Editing a minibinder against a DUF3244 domain-containing protein

Our target was a DUF3244 domain-containing protein from Bacteroidales, possibly a single domain of it: MKTKLLTLLMLFGLFSPLSVYGDNVPTKGEWHDDYYRSVTPAPPTVSIDGNLLSIHFIDALDDLTVQVVNEQGAILYNEVVSGEAGECVSISLDQAGTGCFYLVLEHRLGQLTGDFIIQNN

And here is the 80-residue minibinder we started from: SQREEADRAARNMMEANREFLRREGFSEELLERIYRETRREFREYARENPARTEEDREEARRTFILLLFAVIRRVREAAQ

Predicted complex (target, then binder):
């Protein structure tokens, strides 16, 4: 039973168009249950394609603070965004240059951090 | 020393962000407050969390960035 289910899920995953979201930016941290609501909205996922950072909302979220910092600690982006379920919000980091960057997502449900690389060419 | 490294990191971070924070409306007094409070909090972190491995240094950099944003938010709210 479980093996057939896992096989089926992997087959559907292989046909998923998820590859159009650029490179995944893994995040880690805390995302708490929303005991004020019956269902906790899922945290967003993040991708990077060149210098285009994309926030992919799984469920609707309001008041998500998105912060991007370079290796020297310079703040490159610090804005509050909101998104509908399935919406993608794109942030162009065209003046960031190349290198390693830190991402911070802040929300009343938690805080997530990640890092990513921007390369030209 | 770890204290000297923390002070250098805080100074470098503030120099990198001085123009950004000025455009956000922070006075020189508030910029100095952000610098002092971030440095103080990171010194405490560094004293309690000596960076012995590269993983420790990465965690320290992440922690510094989180402290910086927390201090900026706190100072902005206090100035309103």
């Amino acid at each position: 039973m479980k093996t057939k289910l896992l096989t089926l899920l992997m087959l559907f995953g292989l046909f998923s168009p998820l590859s159009v979201y650029g490179d995944n930016v893994p995040t880690k941290g805390e995302w708490h249950d929303d005991y004020y609501r019956s269902v906790t909205p899922a945290p967003p996922t993040v991708s990077i394609d060149g210098n285009l950072l994309s926030i992919h909302f799984i469920d609707a979220l309001d008041d998500l603070t998105v912060q991007v910092v370079n290796e020297q600690g310079a703040i490159l982006y610090n804005e509050v965004v909101s998104g509908e379920a399935g919406e993608c919000v794109s942030i162009s980091l065209d003046q960031a240059g190349t290198g390693c960057f830190y991402l911070v997502l802040e929300h009343r449900l938690g805080q997530l951090t990640g890092d990513f690389i921007i390369q030209n060419n | 020393s770890q204290r000297e490294e923390a002070d250098r990191a805080a100074r470098n971070m503030m120099e990198a962000n001085r123009e950004f924070l000025r455009r956000e409306g922070f006075s020189e007094e508030l910029l100095e407050r952000i610098y002092r409070e971030t440095r103080r909090e990171f010194r405490e972190y560094a004293r309690e969390n000596p960076a012995r491995t590269e993983e420790d240094r990465e965690e320290a950099r992440r922690t510094f960035i989180l402290l910086l944003f927390a201090v900026i938010r706190r100072v902005r709210e206090a100035a309103q």

Let's get our bearings at the site. The target offered a strand surface that included Q67, V69, Y102, V104, Q111 and T113, and beside it a loop carrying G73, A74 and I75. Helix 1 of the binder met the loop through M13, A16, N17 and F20, while helix 3 met the strands through R61, R62, I65, L66 and F69.

Keep in mind that both the structures and the binding changes were computed, not measured in a lab. Each variant was compared with the parent sequence, meaning the best design up to that point.

1. We began in helix 3 with F69L, which was predicted to stabilize the complex greatly. The phenylalanine had rested against target Q67, V69 and I75, and leucine kept all of these while also reaching V104. Binder R62 meanwhile left target T113 to lie against Y102 and form a salt bridge with D115. The smaller, branched side chain probably fitted this largely nonpolar patch better than a flat ring. This variant became the parent sequence.

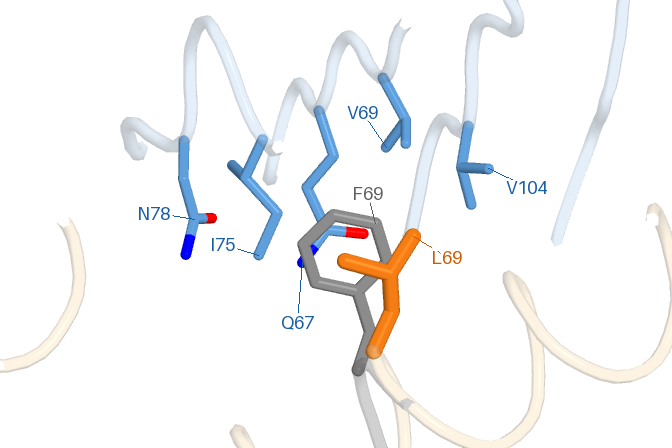
F69L is shown with the old side chain in gray, the new one in orange, and target Q67, V69, I75, N78 and V104 in blue. Throughout, dashed lines are the polar contacts of just the one model drawn; some don't hold up in repeat predictions, and the text doesn't count them.

2. When I72Y was introduced further along helix 3, the modelled complex was much weaker. The isoleucine had only grazed target I75, and with tyrosine the binder could no longer be placed reliably. Perhaps the ring needed more room than there was, but we had no new contacts to check that against. The edit was dropped.

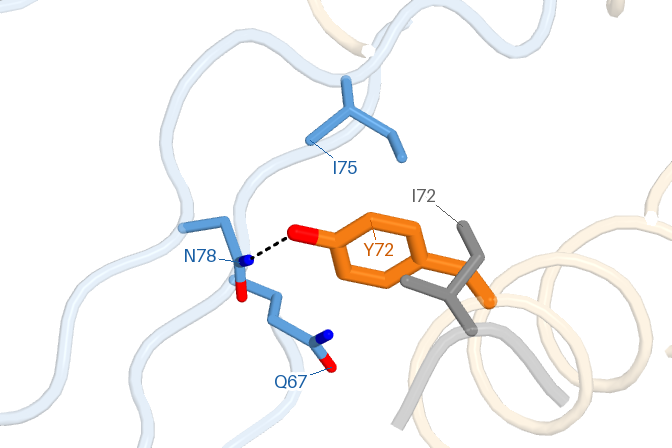
I72Y is shown with target Q67, I75 and N78.

3. With M13N in helix 1, binding was expected to weaken. Methionine had lain against G73 in the target loop, whereas asparagine only brushed Q72 and G73, and binder L66 lost its contact with target V104. A short polar side chain was presumably a poorer cover for the loop backbone, and we kept the methionine.

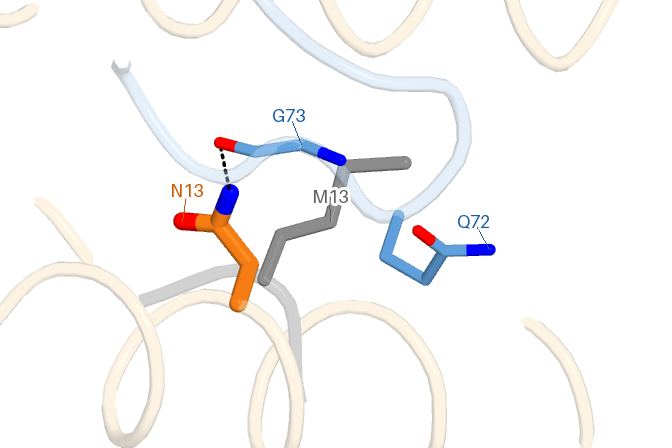
M13N appears beside target Q72 and G73.

4. For the F20Y variant, also in helix 1, predicted binding strength was higher than for the parent sequence. Phenylalanine had by then been touching target I75 and N78. Tyrosine packed against I75 alone, and binder E58 gained a contact with target Y102. An added hydroxyl may have suited a spot next to the polar N78, though these contacts did not settle the reason. Y20 was carried forward with L69.

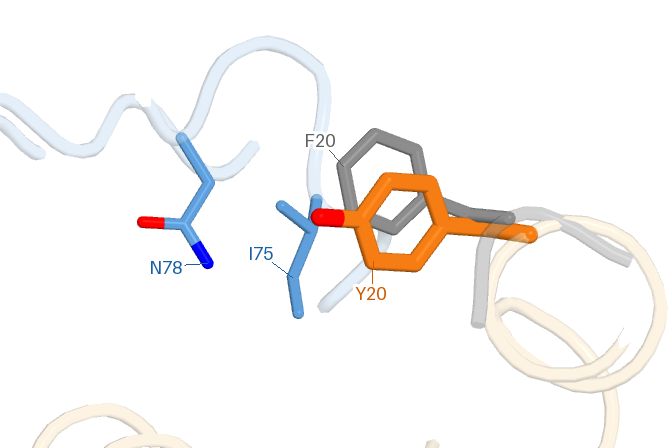
F20Y is drawn with target I75 and N78.

5. Back in helix 3, L69R was computed to destabilize the complex severely. Leucine had been nestled among target Q67, V69, I75 and V104, and the arginine variant gave no trustworthy bound arrangement. The likely problem was the cost of taking a charged group out of water and setting it against nonpolar side chains. Leucine stayed.

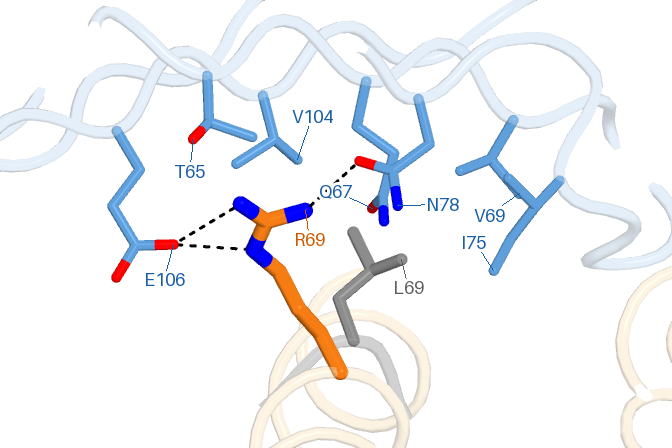
L69R is shown among target T65, Q67, V69, I75, N78, V104 and E106.

6. When Y20L went into helix 1, the predicted complex was far weaker. Leucine still touched target I75, as tyrosine had; elsewhere, binder R62 gained a hydrogen bond to target T113, and binder E58 stopped packing against target Y102. Since phenylalanine had also served here, I would infer that a broad aromatic face mattered more than hydrophobicity alone. We kept Y20.

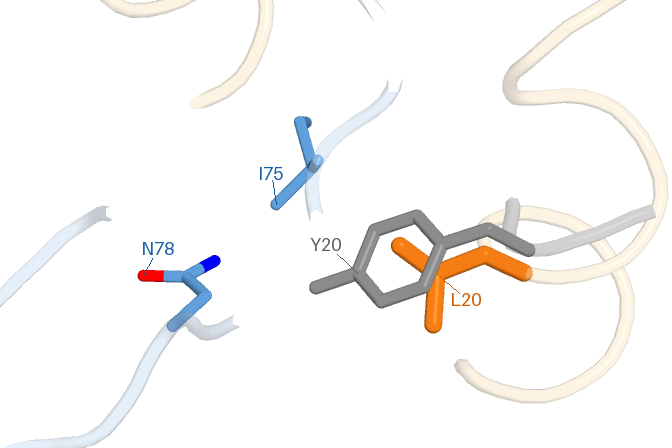
Y20L appears with target I75 and N78.

7. With L30D in helix 2, binding was expected to stay about the same. Neither leucine nor aspartate made lasting contact with the target, which may be why the new charge was tolerated. Binder M13 did lose its packing against target G73, at no evident cost. The parent sequence was retained.

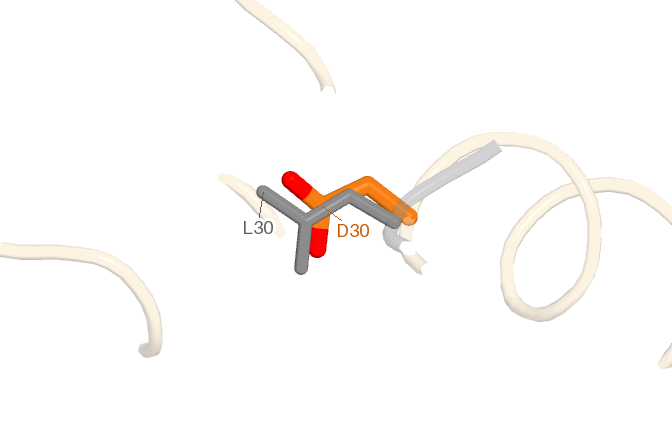
L30D is shown with no target residue near enough to draw.

8. For the I65L variant in helix 3, computed binding strength fell far below that of the parent sequence. Leucine kept isoleucine's contacts with target V69 and Y102 and added G73. Binder R73 gained a hydrogen bond to target Q67 and packing against E106, while binder E58 lost its hydrogen bond and packing with target Y102. These side chains are isomers, so moving the branch may have changed how the helix sat. Notice that new contacts did not guarantee a better design. I65 stayed.

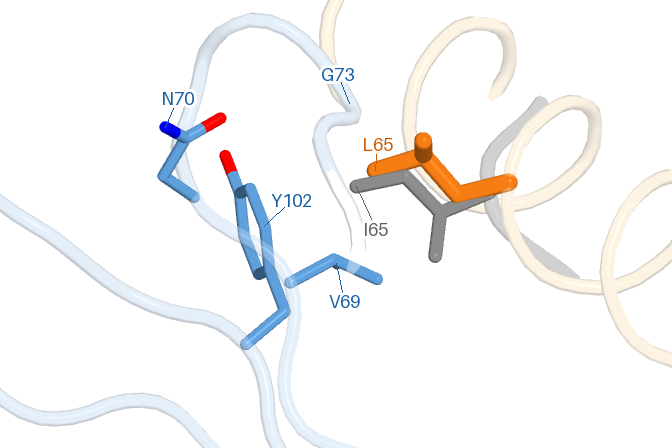
I65L is drawn with target V69, N70, G73 and Y102.

9. L69K was predicted to destabilize the complex greatly. Where leucine had joined helix 3 to target Q67, V69, I75 and V104, lysine left the binder without a dependable placement. As with arginine, a long hydrocarbon stem apparently could not make up for a charged tip. The edit was discarded.

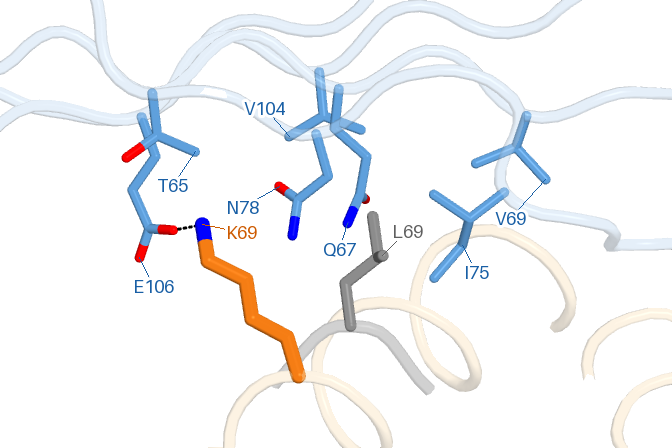
L69K appears among target T65, Q67, V69, I75, N78, V104 and E106.

10. When N17G was introduced into helix 1, the modelled complex was much weaker. Asparagine had made hydrogen bonds to the backbone of target G73 and I75 while resting against A74 and I75. With glycine, the binder's position became uncertain. Glycine has no side chain to make those bonds and also tends to loosen helices, so either effect could have contributed. We kept N17.

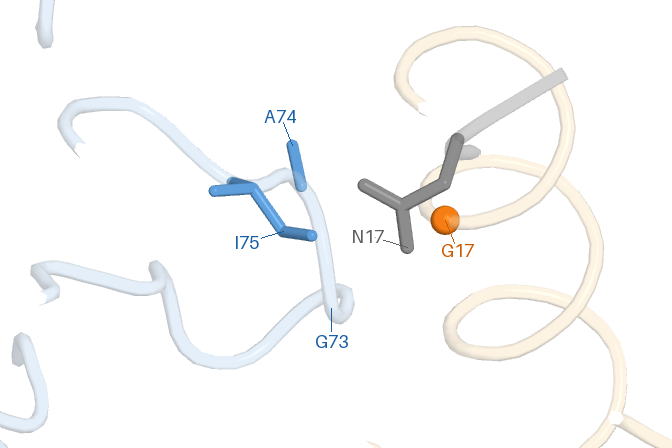
N17G is shown beside target G73, A74 and I75.

11. With A16H, next door in helix 1, predicted binding stayed about where it was. Alanine had touched target A74, and histidine reached Q72 as well. However, packing was lost between binder M13 and target G73, and between binder E58 and target Y102. The gain and the losses may have cancelled, and the edit was not carried forward.

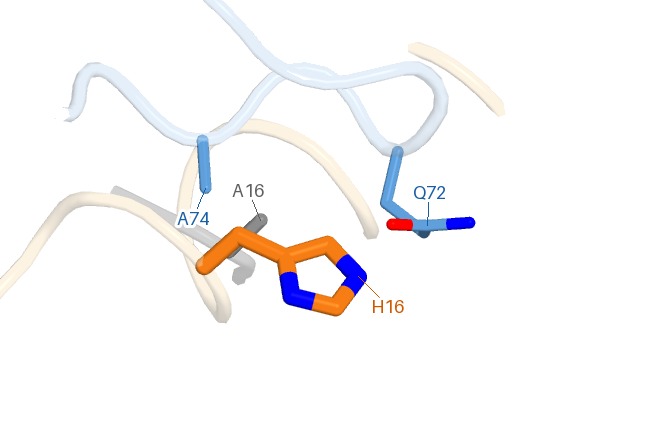
A16H is drawn with target Q72 and A74.

12. For the L69H variant in helix 3, expected binding strength was far lower than for the parent sequence. No reliable arrangement replaced leucine's contacts with target Q67, V69, I75 and V104. Histidine is often neutral, and the phenylalanine ring had been accommodated here, so polarity even without a full charge seemed to suit this patch poorly. Leucine again stayed.

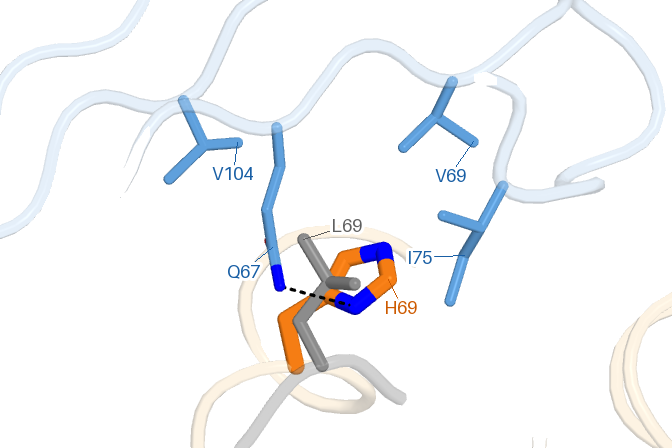
L69H appears with target Q67, V69, I75 and V104.

13. F64R, also in helix 3, was computed to stabilize the complex greatly. Neither residue had a steady contact with the target, and binder E58 actually lost its hydrogen bond and packing with target Y102, so the contacts did not explain the gain. An effect on the binder's own fold or surface was possible, but that is a guess. R64 joined Y20 and L69 in the parent sequence.

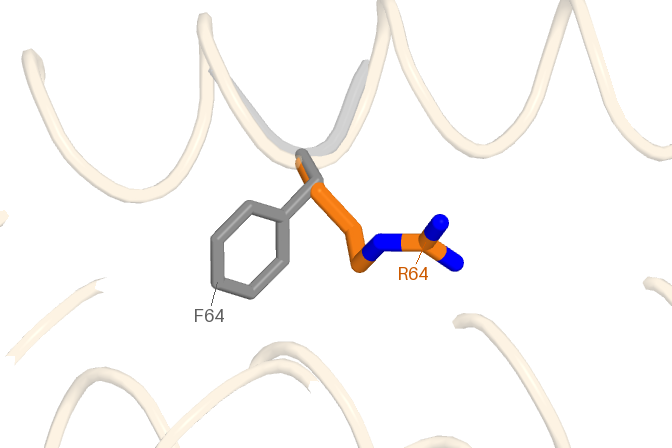
F64R is shown with no target residue close enough to include.

14. When N17K was introduced into helix 1, the predicted complex was far weaker. Asparagine's hydrogen bonds to the backbone of target G73 and I75 gave way to an arrangement too uncertain to read. Lysine is comfortable in helices, so taken together with glycine, this pointed to the loss of the short amide, which can both donate and accept hydrogen bonds. N17 was retained.

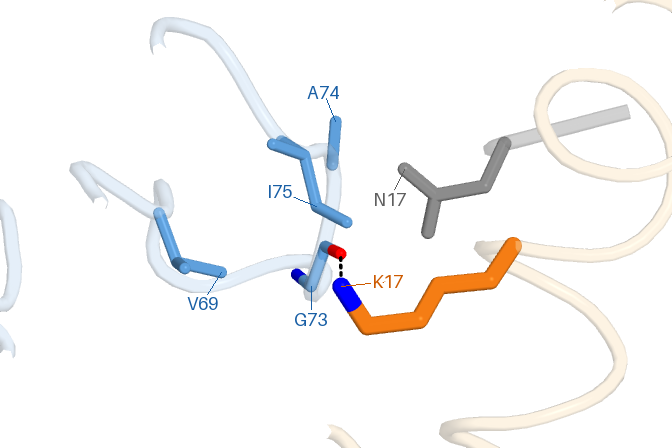
N17K is drawn with target V69, G73, A74 and I75.

15. With A46R in helix 2, binding was expected to remain much the same. Neither alanine nor arginine engaged the target consistently, and no contacts changed elsewhere. Adding an arginine away from the interface was evidently no general recipe, and the parent sequence stood.

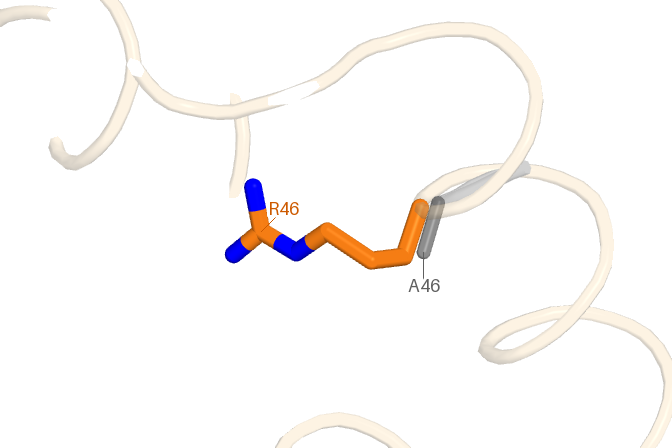
A46R appears with no target residue in drawing range.

16. For the L66V variant in helix 3, modelled binding strength was about level with the parent sequence. Leucine had pressed against target V104 and T113, while the shorter valine only skimmed these and Q111. Binder E58 regained a hydrogen bond to target Y102, and binder E59 formed a salt bridge with target K28, which may have offset the looser packing. We kept L66.

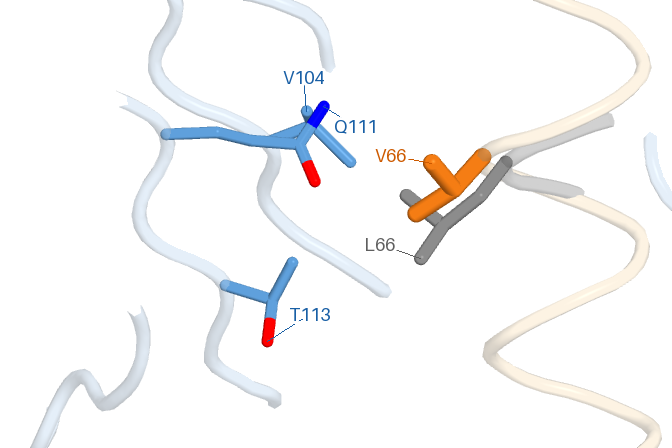
L66V is shown with target V104, Q111 and T113.

So the best design overall was F20Y/F64R/L69, with that leucine coming from the F69L edit, and it was predicted to bind far better than the start: SQREEADRAARNMMEANREYLRREGFSEELLERIYRETRREFREYARENPARTEEDREEARRTRILLLLAVIRRVREAAQ

Its interface was modelled with confidence. In that complex, binder Y20 made a hydrogen bond to target N78, and binder R73 formed a salt bridge with target E106. Binder R62 lay against target Y102, though still near the like charge of target K28.

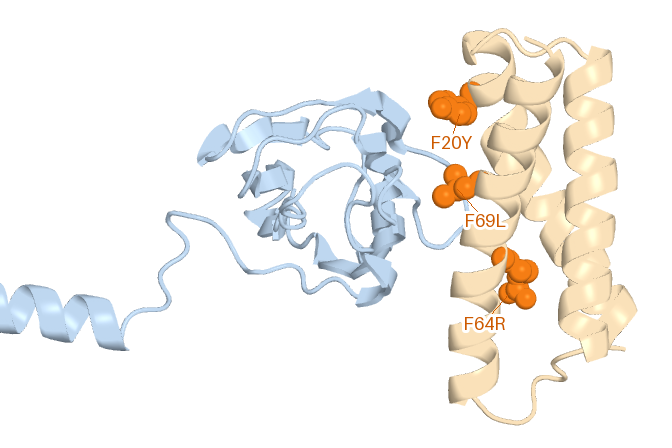
The whole final complex is shown with the target in pale blue, the binder in pale orange, and the side chains that differ from the start as orange spheres.

What, then, does this target want from a binder? On helix 3, the predictions favored nonpolar side chains of particular shapes: leucine at 69 against target V69, I75 and V104, and isoleucine rather than leucine at 65 against target V69 and Y102. Position 66 was more forgiving, taking leucine or valine. Arginine was favored over phenylalanine at 64, for reasons the interface did not reveal.

On helix 1, they favored asparagine at 17 to bond with the target's loop backbone, an aromatic ring at 20, preferably tyrosine, against target I75, and methionine over asparagine at 13. The things to avoid, by these predictions, were a charged or polar side chain at binder position 69, a bulky tyrosine at 72, and the loss of either the ring at 20 or the amide at 17.